An antibody Fv against a putative sterol carrier protein

How does an antibody hold on to a surface that mixes charge, grease and bare backbone? That is the problem posed by our target, a putative sterol carrier protein from Sphingomonadales. Across its strands, loops and helices, the site sets acidic side chains beside hydrophobic ones, and any polar group that a binder takes away from water needs a new partner.

Here is the target: MNLAGGQSGTDSITMGKIMASATQPTTPAELMRELDTALRNDPSRSEGITSVFAFDVAGDAGGKWWIEAKDGTGAAQEGQHPNPDVVIYVDDEILVRLGTHDLDGGEAYVSGLITLEGDNSKAMLLAQIFGD

And here is the starting Fv: VH: EVKLQESGGGLVQPGGSLKLSCATSGFTFSSKYMYWVRQTPEKRLEWVAYINNDGSVTYYPDTVKGRFTISRDNAKNTLYLQMSRLKSEDTAMYYCARRGGVKGMDYWGQGTTVTVSS VL: DIVLTQSPSSLSASLGDTITITCHASQNISKYLSWYQQKPGNIPKLLIYKASTLHTGVPSRFSGSGSGTGFTLTISSLQPEDIATYYCQQGYRKPSTFGGGTKLEIK

Residues are numbered sequentially along each chain, without an antibody numbering scheme. Every structure and every effect on binding is a computational call, and none has been measured. Each step tests a variant against the incumbent, the best design so far.

We begin with light-chain Arg93Ala, and following this swap the binder is predicted to bind more weakly. The arginine, in CDR-L3, hydrogen-bonds to the backbone of target Gly59 and lies against Gly59 and Asp60. The variant cannot be placed with confidence, but alanine presumably lacks the reach and charge to engage this acidic loop.

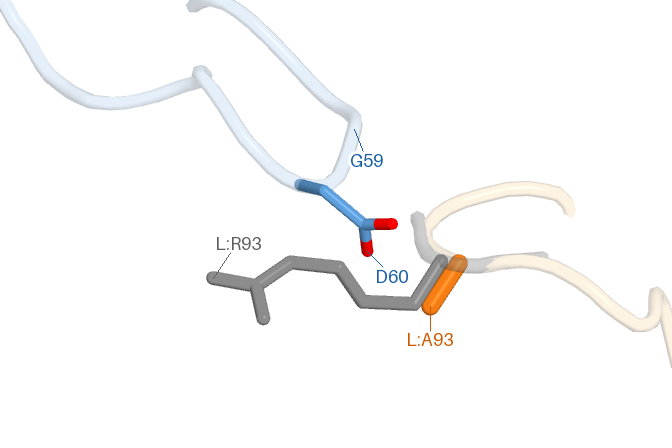
Light-chain Arg93Ala near target Gly59 and Asp60, with the old side chain gray, the new one orange and target residues blue. Here and below, any dashes link polar atoms that lie close in one sampled model; some don't hold up in repeat predictions, and the text doesn't count them.

Scoring heavy-chain Tyr33Asp suggests poorer binding. This CDR-H1 tyrosine covers target Ile94 and Leu113 and hydrogen-bonds to Arg97. Aspartate might seem a partner for that arginine, but it probably makes a poor cover for hydrophobic side chains. The model finds no dependable placement.

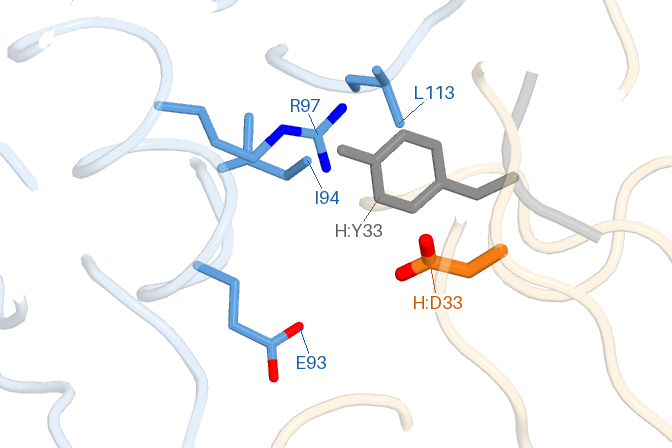
Heavy-chain Tyr33Asp with target Glu93, Ile94, Arg97 and Leu113.

With light-chain Tyr32Phe in place, predicted binding is far weaker than for the incumbent. This CDR-L1 tyrosine rests on target Asp56, Ala58 and Tyr89 and hydrogen-bonds to the backbone of Asp56 and Val90. Phenylalanine removes only the hydroxyl, yet the pose becomes uncertain, which suggests that those bonds anchor the ring.

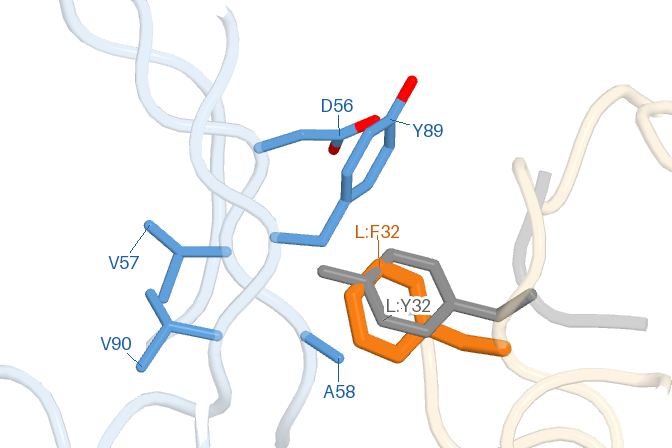
Light-chain Tyr32Phe with target Asp56, Ala58, Tyr89 and Val90.

In the heavy-chain Lys32Tyr + Arg99Lys variant, modelled recognition of the target is better. Lys32, in CDR-H1, touches target Ser111 and bonds to its backbone; the tyrosine also bonds to Ser111 and leans on Leu113. In CDR-H3, Lys99 keeps the arginine's salt bridge to target Asp91 but not its packing. Nearby, heavy-chain Tyr33 trades contact with target Leu113 and Arg97 for Glu93. The new ring may suit the hydrophobic Leu113, though this step cannot separate the swaps. Both go forward in the new incumbent.

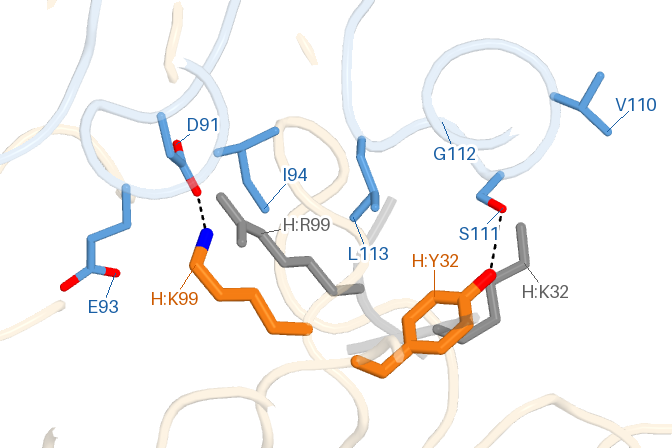
Heavy-chain Lys32Tyr + Arg99Lys with target Asp91, Ser111 and Leu113.

With heavy-chain Ser31Gly, the binder appears in the model to bind just as tightly. This CDR-H1 serine only grazes target Arg97 and Leu113, and glycine only grazes Arg97, so there seems little to lose. The incumbent stays.

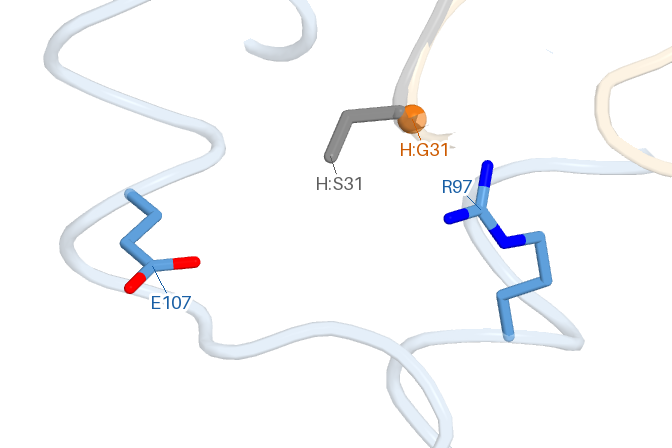
Heavy-chain Ser31Gly with target Arg97 and Glu107.

Following heavy-chain Val102Ala + light-chain Tyr92Met, the binder is expected to bind about as strongly as before. Val102, in CDR-H3, touches target Tyr89, Val90 and Thr115, while alanine reaches only Thr115. In CDR-L3, methionine preserves the tyrosine's contact with target Ala58 and its backbone-to-backbone bond with Gly59, which needs no particular side chain. The pair is tolerated but not adopted.

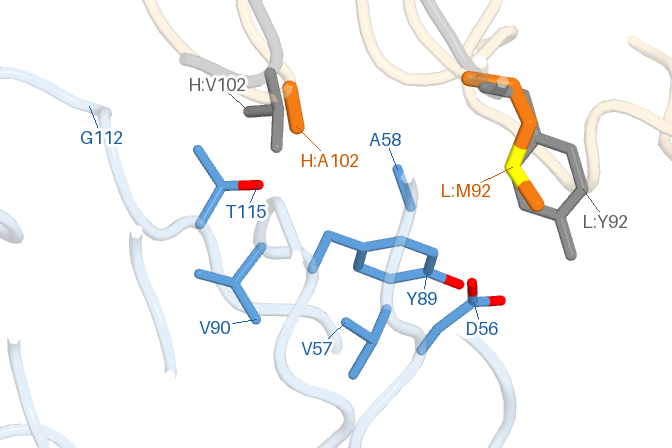
Heavy-chain Val102Ala + light-chain Tyr92Met with target Ala58, Tyr89, Val90 and Thr115.

Scoring light-chain Tyr32Val suggests much poorer binding. Valine has neither the ring that lies on target Ala58 and Tyr89 nor the hydroxyl that reaches the backbone, and no reliable pose emerges. As with phenylalanine, hydrophobic character alone seems insufficient.

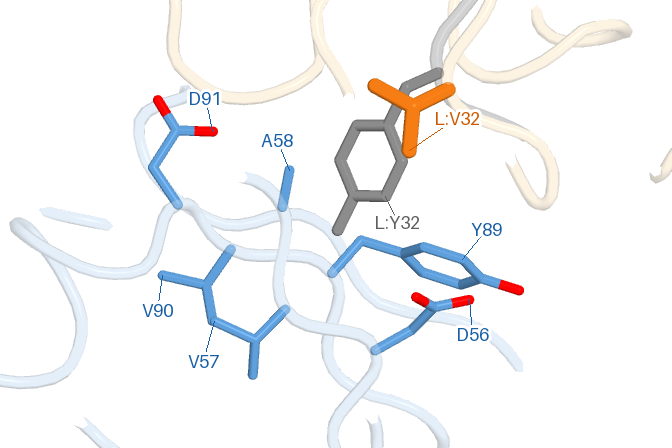
Light-chain Tyr32Val with target Asp56, Ala58, Tyr89 and Val90.

With light-chain Lys94Asn in place, computed binding is far weaker than for the incumbent. This CDR-L3 lysine forms a salt bridge with target Glu93, and its backbone bonds to Asp60. Asparagine is shorter and neutral, perhaps a poor match for these acidic surroundings, although the variant's pose is too uncertain to show what gives way.

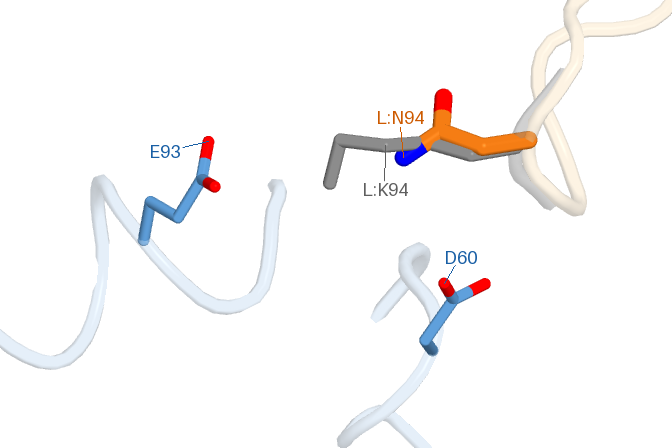
Light-chain Lys94Asn, laid onto the earlier design's pose, with target Asp60 and Glu93.

In the heavy-chain Gly101Asn + light-chain Ser30Asp variant, predicted recognition is much poorer. Gly101, in CDR-H3, just brushes target Asp91, Gly112 and Leu113, while Ser30, in CDR-L1, hydrogen-bonds to Asp56. Asparagine may crowd the loop, and aspartate may repel target Asp56. We have no trustworthy pose, and either swap could be responsible.

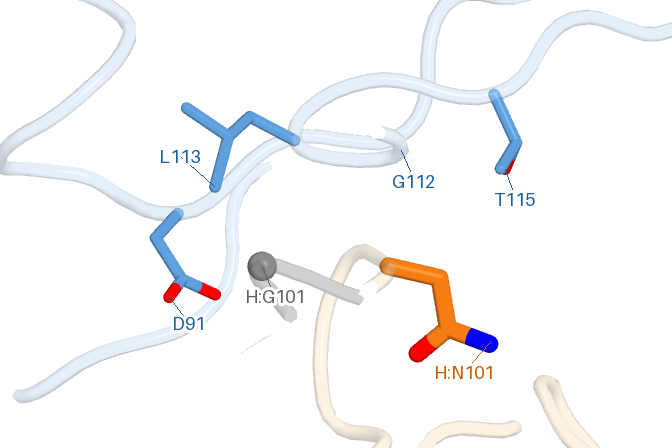
Heavy-chain Gly101Asn with target Asp91, Gly112, Leu113 and Thr115.

With heavy-chain Ser31Leu, the binder is predicted to bind more tightly. Where serine hardly meets the target, leucine settles against Glu107 and Leu113, plausibly burying nonpolar surface that was going unused. The gain comes even though light-chain Lys94 loses its salt bridge to target Glu93, so that bridge alone may not explain the result with asparagine there. Leu31 joins the incumbent.

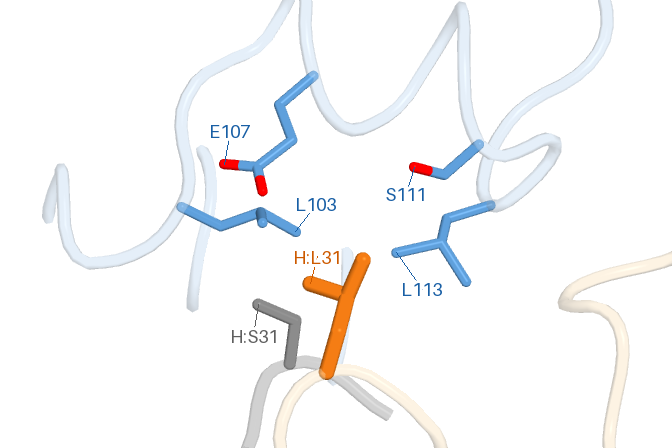
Heavy-chain Ser31Leu with target Leu103, Glu107, Ser111 and Leu113.

Following heavy-chain Leu31Thr + light-chain Tyr32Lys, the binder is expected to bind far more weakly. Threonine shortens the side chain lying on target Glu107 and Leu113, and lysine replaces the tyrosine that bonds to the backbone of Asp56 and Val90. The model cannot settle on a placement. Earlier steps make the lost tyrosine a likely cause, but threonine's share is unknown.

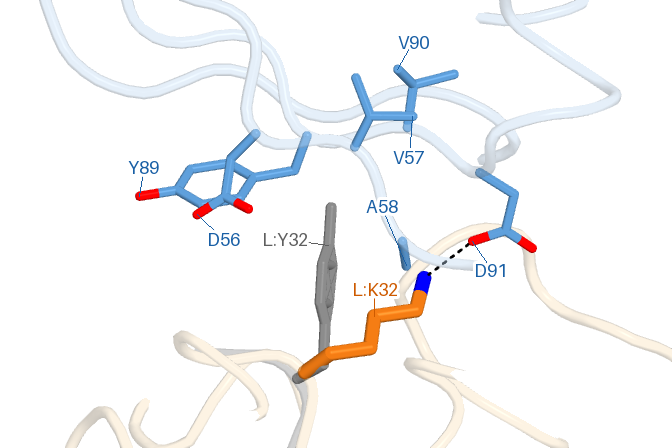
Light-chain Tyr32Lys with target Asp56, Ala58, Tyr89 and Val90.

Scoring light-chain Gly91Asn suggests essentially unchanged binding. This CDR-L3 glycine skims target Ala58, and asparagine skims both Ala58 and Asp91. There is apparently room for a neutral side chain, but little for it to do, so we keep glycine.

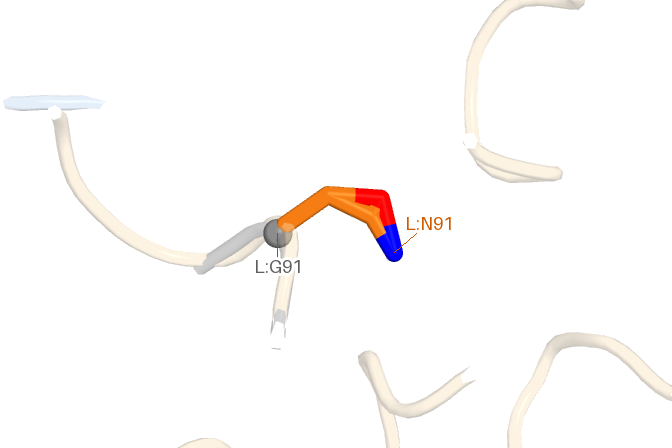
Light-chain Gly91Asn, with no target residue close enough to be drawn.

With heavy-chain Leu31Lys + light-chain Lys50Pro in place, modelled binding is far weaker than for the incumbent. Lys31 exchanges leucine's packing for a salt bridge to target Glu107. In CDR-L2, Lys50 lies along target Tyr89 and Glu117 and hydrogen-bonds to Thr115 and the backbone of Leu116; proline merely touches Thr115, and the binder shifts. The new salt bridge evidently does not offset the losses, though we cannot divide them between the swaps.

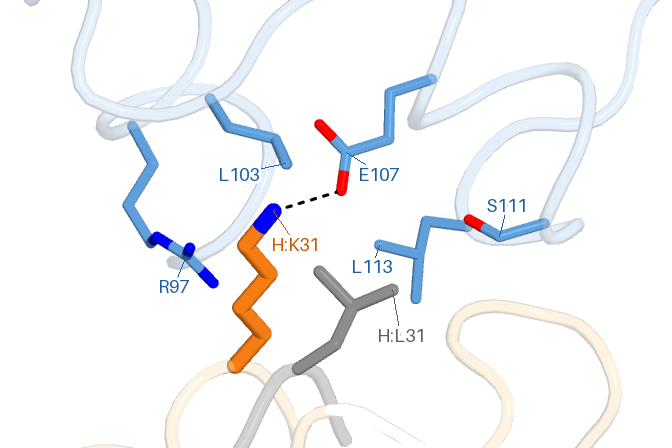
Heavy-chain Leu31Lys with target Glu107, Ser111 and Leu113.

In the light-chain Gly91Asp variant, predicted recognition is much poorer. Glycine's faint contact with target Ala58 goes, and aspartate finds no steady partner. The binder shifts, and light-chain Ser30, Tyr32 and Lys50 lose their bonds to target Asp56, Val90 and Thr115, respectively. Since the similarly sized asparagine is tolerated, the likely trouble is negative charge near the target's own Asp91.

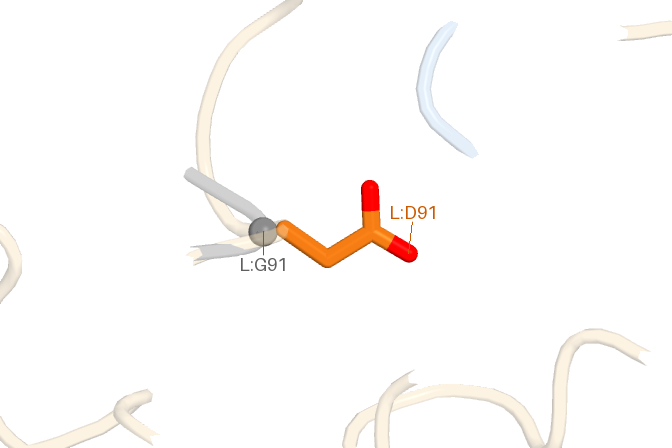
Light-chain Gly91Asp, with the old binder laid onto the new pose and no target residue close enough to be drawn.

With light-chain Lys50Phe, the binder appears in the model to bind less tightly. Phenylalanine keeps the contact with target Tyr89 but gives up Glu117 and the bonds to Thr115 and Leu116. Light-chain Tyr32 also loses its bond to the backbone of target Val90, while gaining one to Asp56. Like proline, phenylalanine has no hydrogen-bond donor in its side chain, and this strand seems to want one.

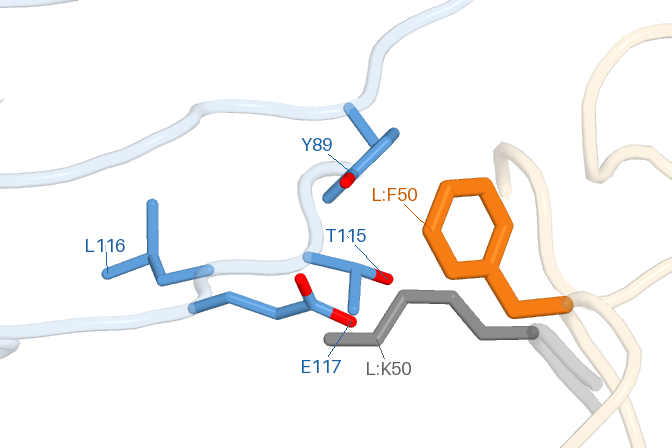
Light-chain Lys50Phe with target Tyr89, Thr115, Leu116 and Glu117.

Following heavy-chain Leu31Pro, the binder is predicted to bind more weakly. Proline makes no lasting contact where leucine covers target Glu107 and Leu113. Heavy-chain Tyr33 regains its bond to target Arg97, and light-chain Arg93 meets Asp60, but these apparently do not repay the lost packing.

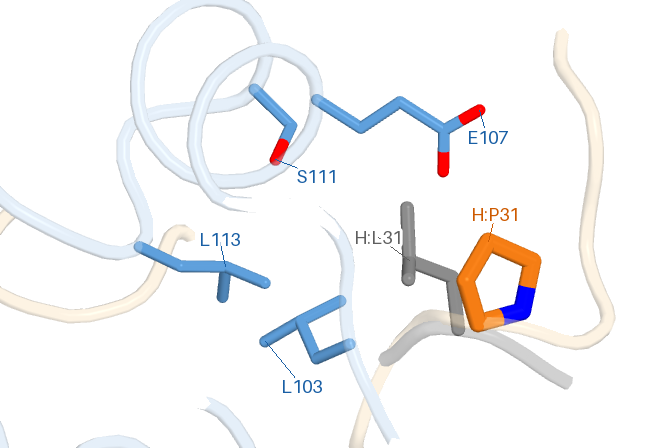
Heavy-chain Leu31Pro with target Leu103, Glu107, Ser111 and Leu113.

Scoring heavy-chain Lys99Arg suggests much better binding. The restored arginine keeps the salt bridge to target Asp91 and adds packing on Leu113, probably helped by its broad, flat guanidinium group. CDR-H1 also engages differently: Leu31 bonds through its backbone to target Ser111, while Tyr32 rests on Ser111 and bonds to the backbone of Val110. Heavy-chain Tyr33 and Tyr50 lose contacts with target Glu93, and Val102 with Val90. This becomes the incumbent, and it hints that the earlier paired gain came from Lys32Tyr.

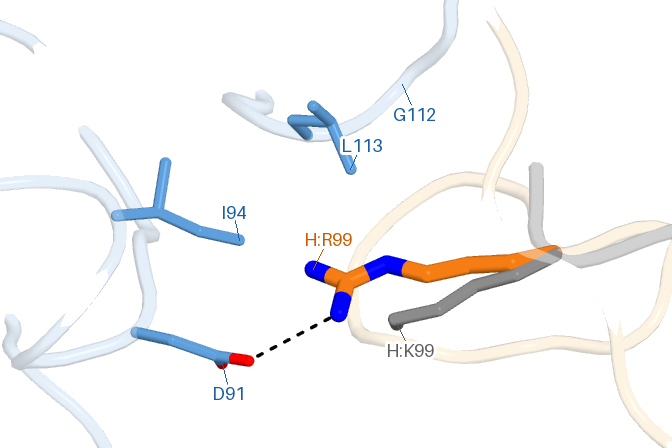
Heavy-chain Lys99Arg, with the old binder laid onto the new pose, beside target Asp91, Ile94, Gly112 and Leu113.

That design is the best overall. It differs from the start only by heavy-chain Ser31Leu + Lys32Tyr, yet its predicted binding is far better, and its interface is modelled with confidence.

Here is its sequence: VH: EVKLQESGGGLVQPGGSLKLSCATSGFTFSLYYMYWVRQTPEKRLEWVAYINNDGSVTYYPDTVKGRFTISRDNAKNTLYLQMSRLKSEDTAMYYCARRGGVKGMDYWGQGTTVTVSS VL: DIVLTQSPSSLSASLGDTITITCHASQNISKYLSWYQQKPGNIPKLLIYKASTLHTGVPSRFSGSGSGTGFTLTISSLQPEDIATYYCQQGYRKPSTFGGGTKLEIK

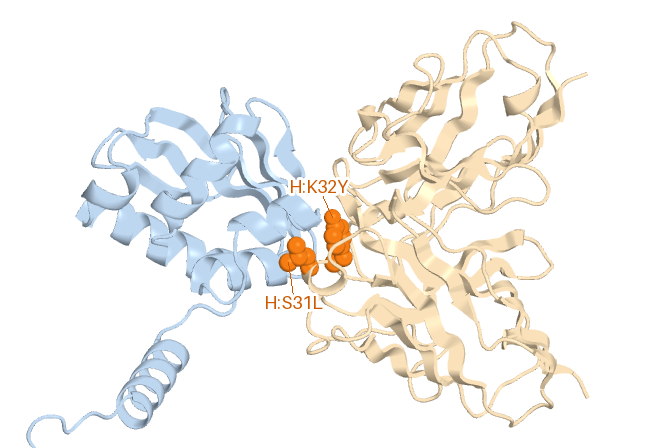
The whole final complex, with the target pale blue, the binder pale orange and side chains that differ from the start as orange spheres.

So what does this target want? On the light chain, the predictions favor Tyr32 above all, with its ring on target Ala58 and Tyr89 and its hydroxyl reaching the backbone of Asp56 and Val90. Around it they favor long, positive side chains: Lys50 at the strand carrying target Leu116, Arg93 at Asp60, and Lys94 near Glu93.

On the heavy chain, they favor leucine at 31 against target Glu107, tyrosine at 32 beside Val110 and Ser111, and tyrosine at 33 over Ile94 and Leu113. In that setting, arginine at 99 is preferred to lysine, pairing with target Asp91 while also touching Leu113.

Heavy-chain 102 and light-chain 92 look more forgiving, at least for the pair tried. What the predictions advise against is removing the hydroxyl of light-chain Tyr32, replacing those positive side chains with neutral ones, putting proline at heavy-chain 31, and introducing aspartate at heavy-chain 33 or light-chain 91, where it would face hydrophobic surface or lie near the target's own acids.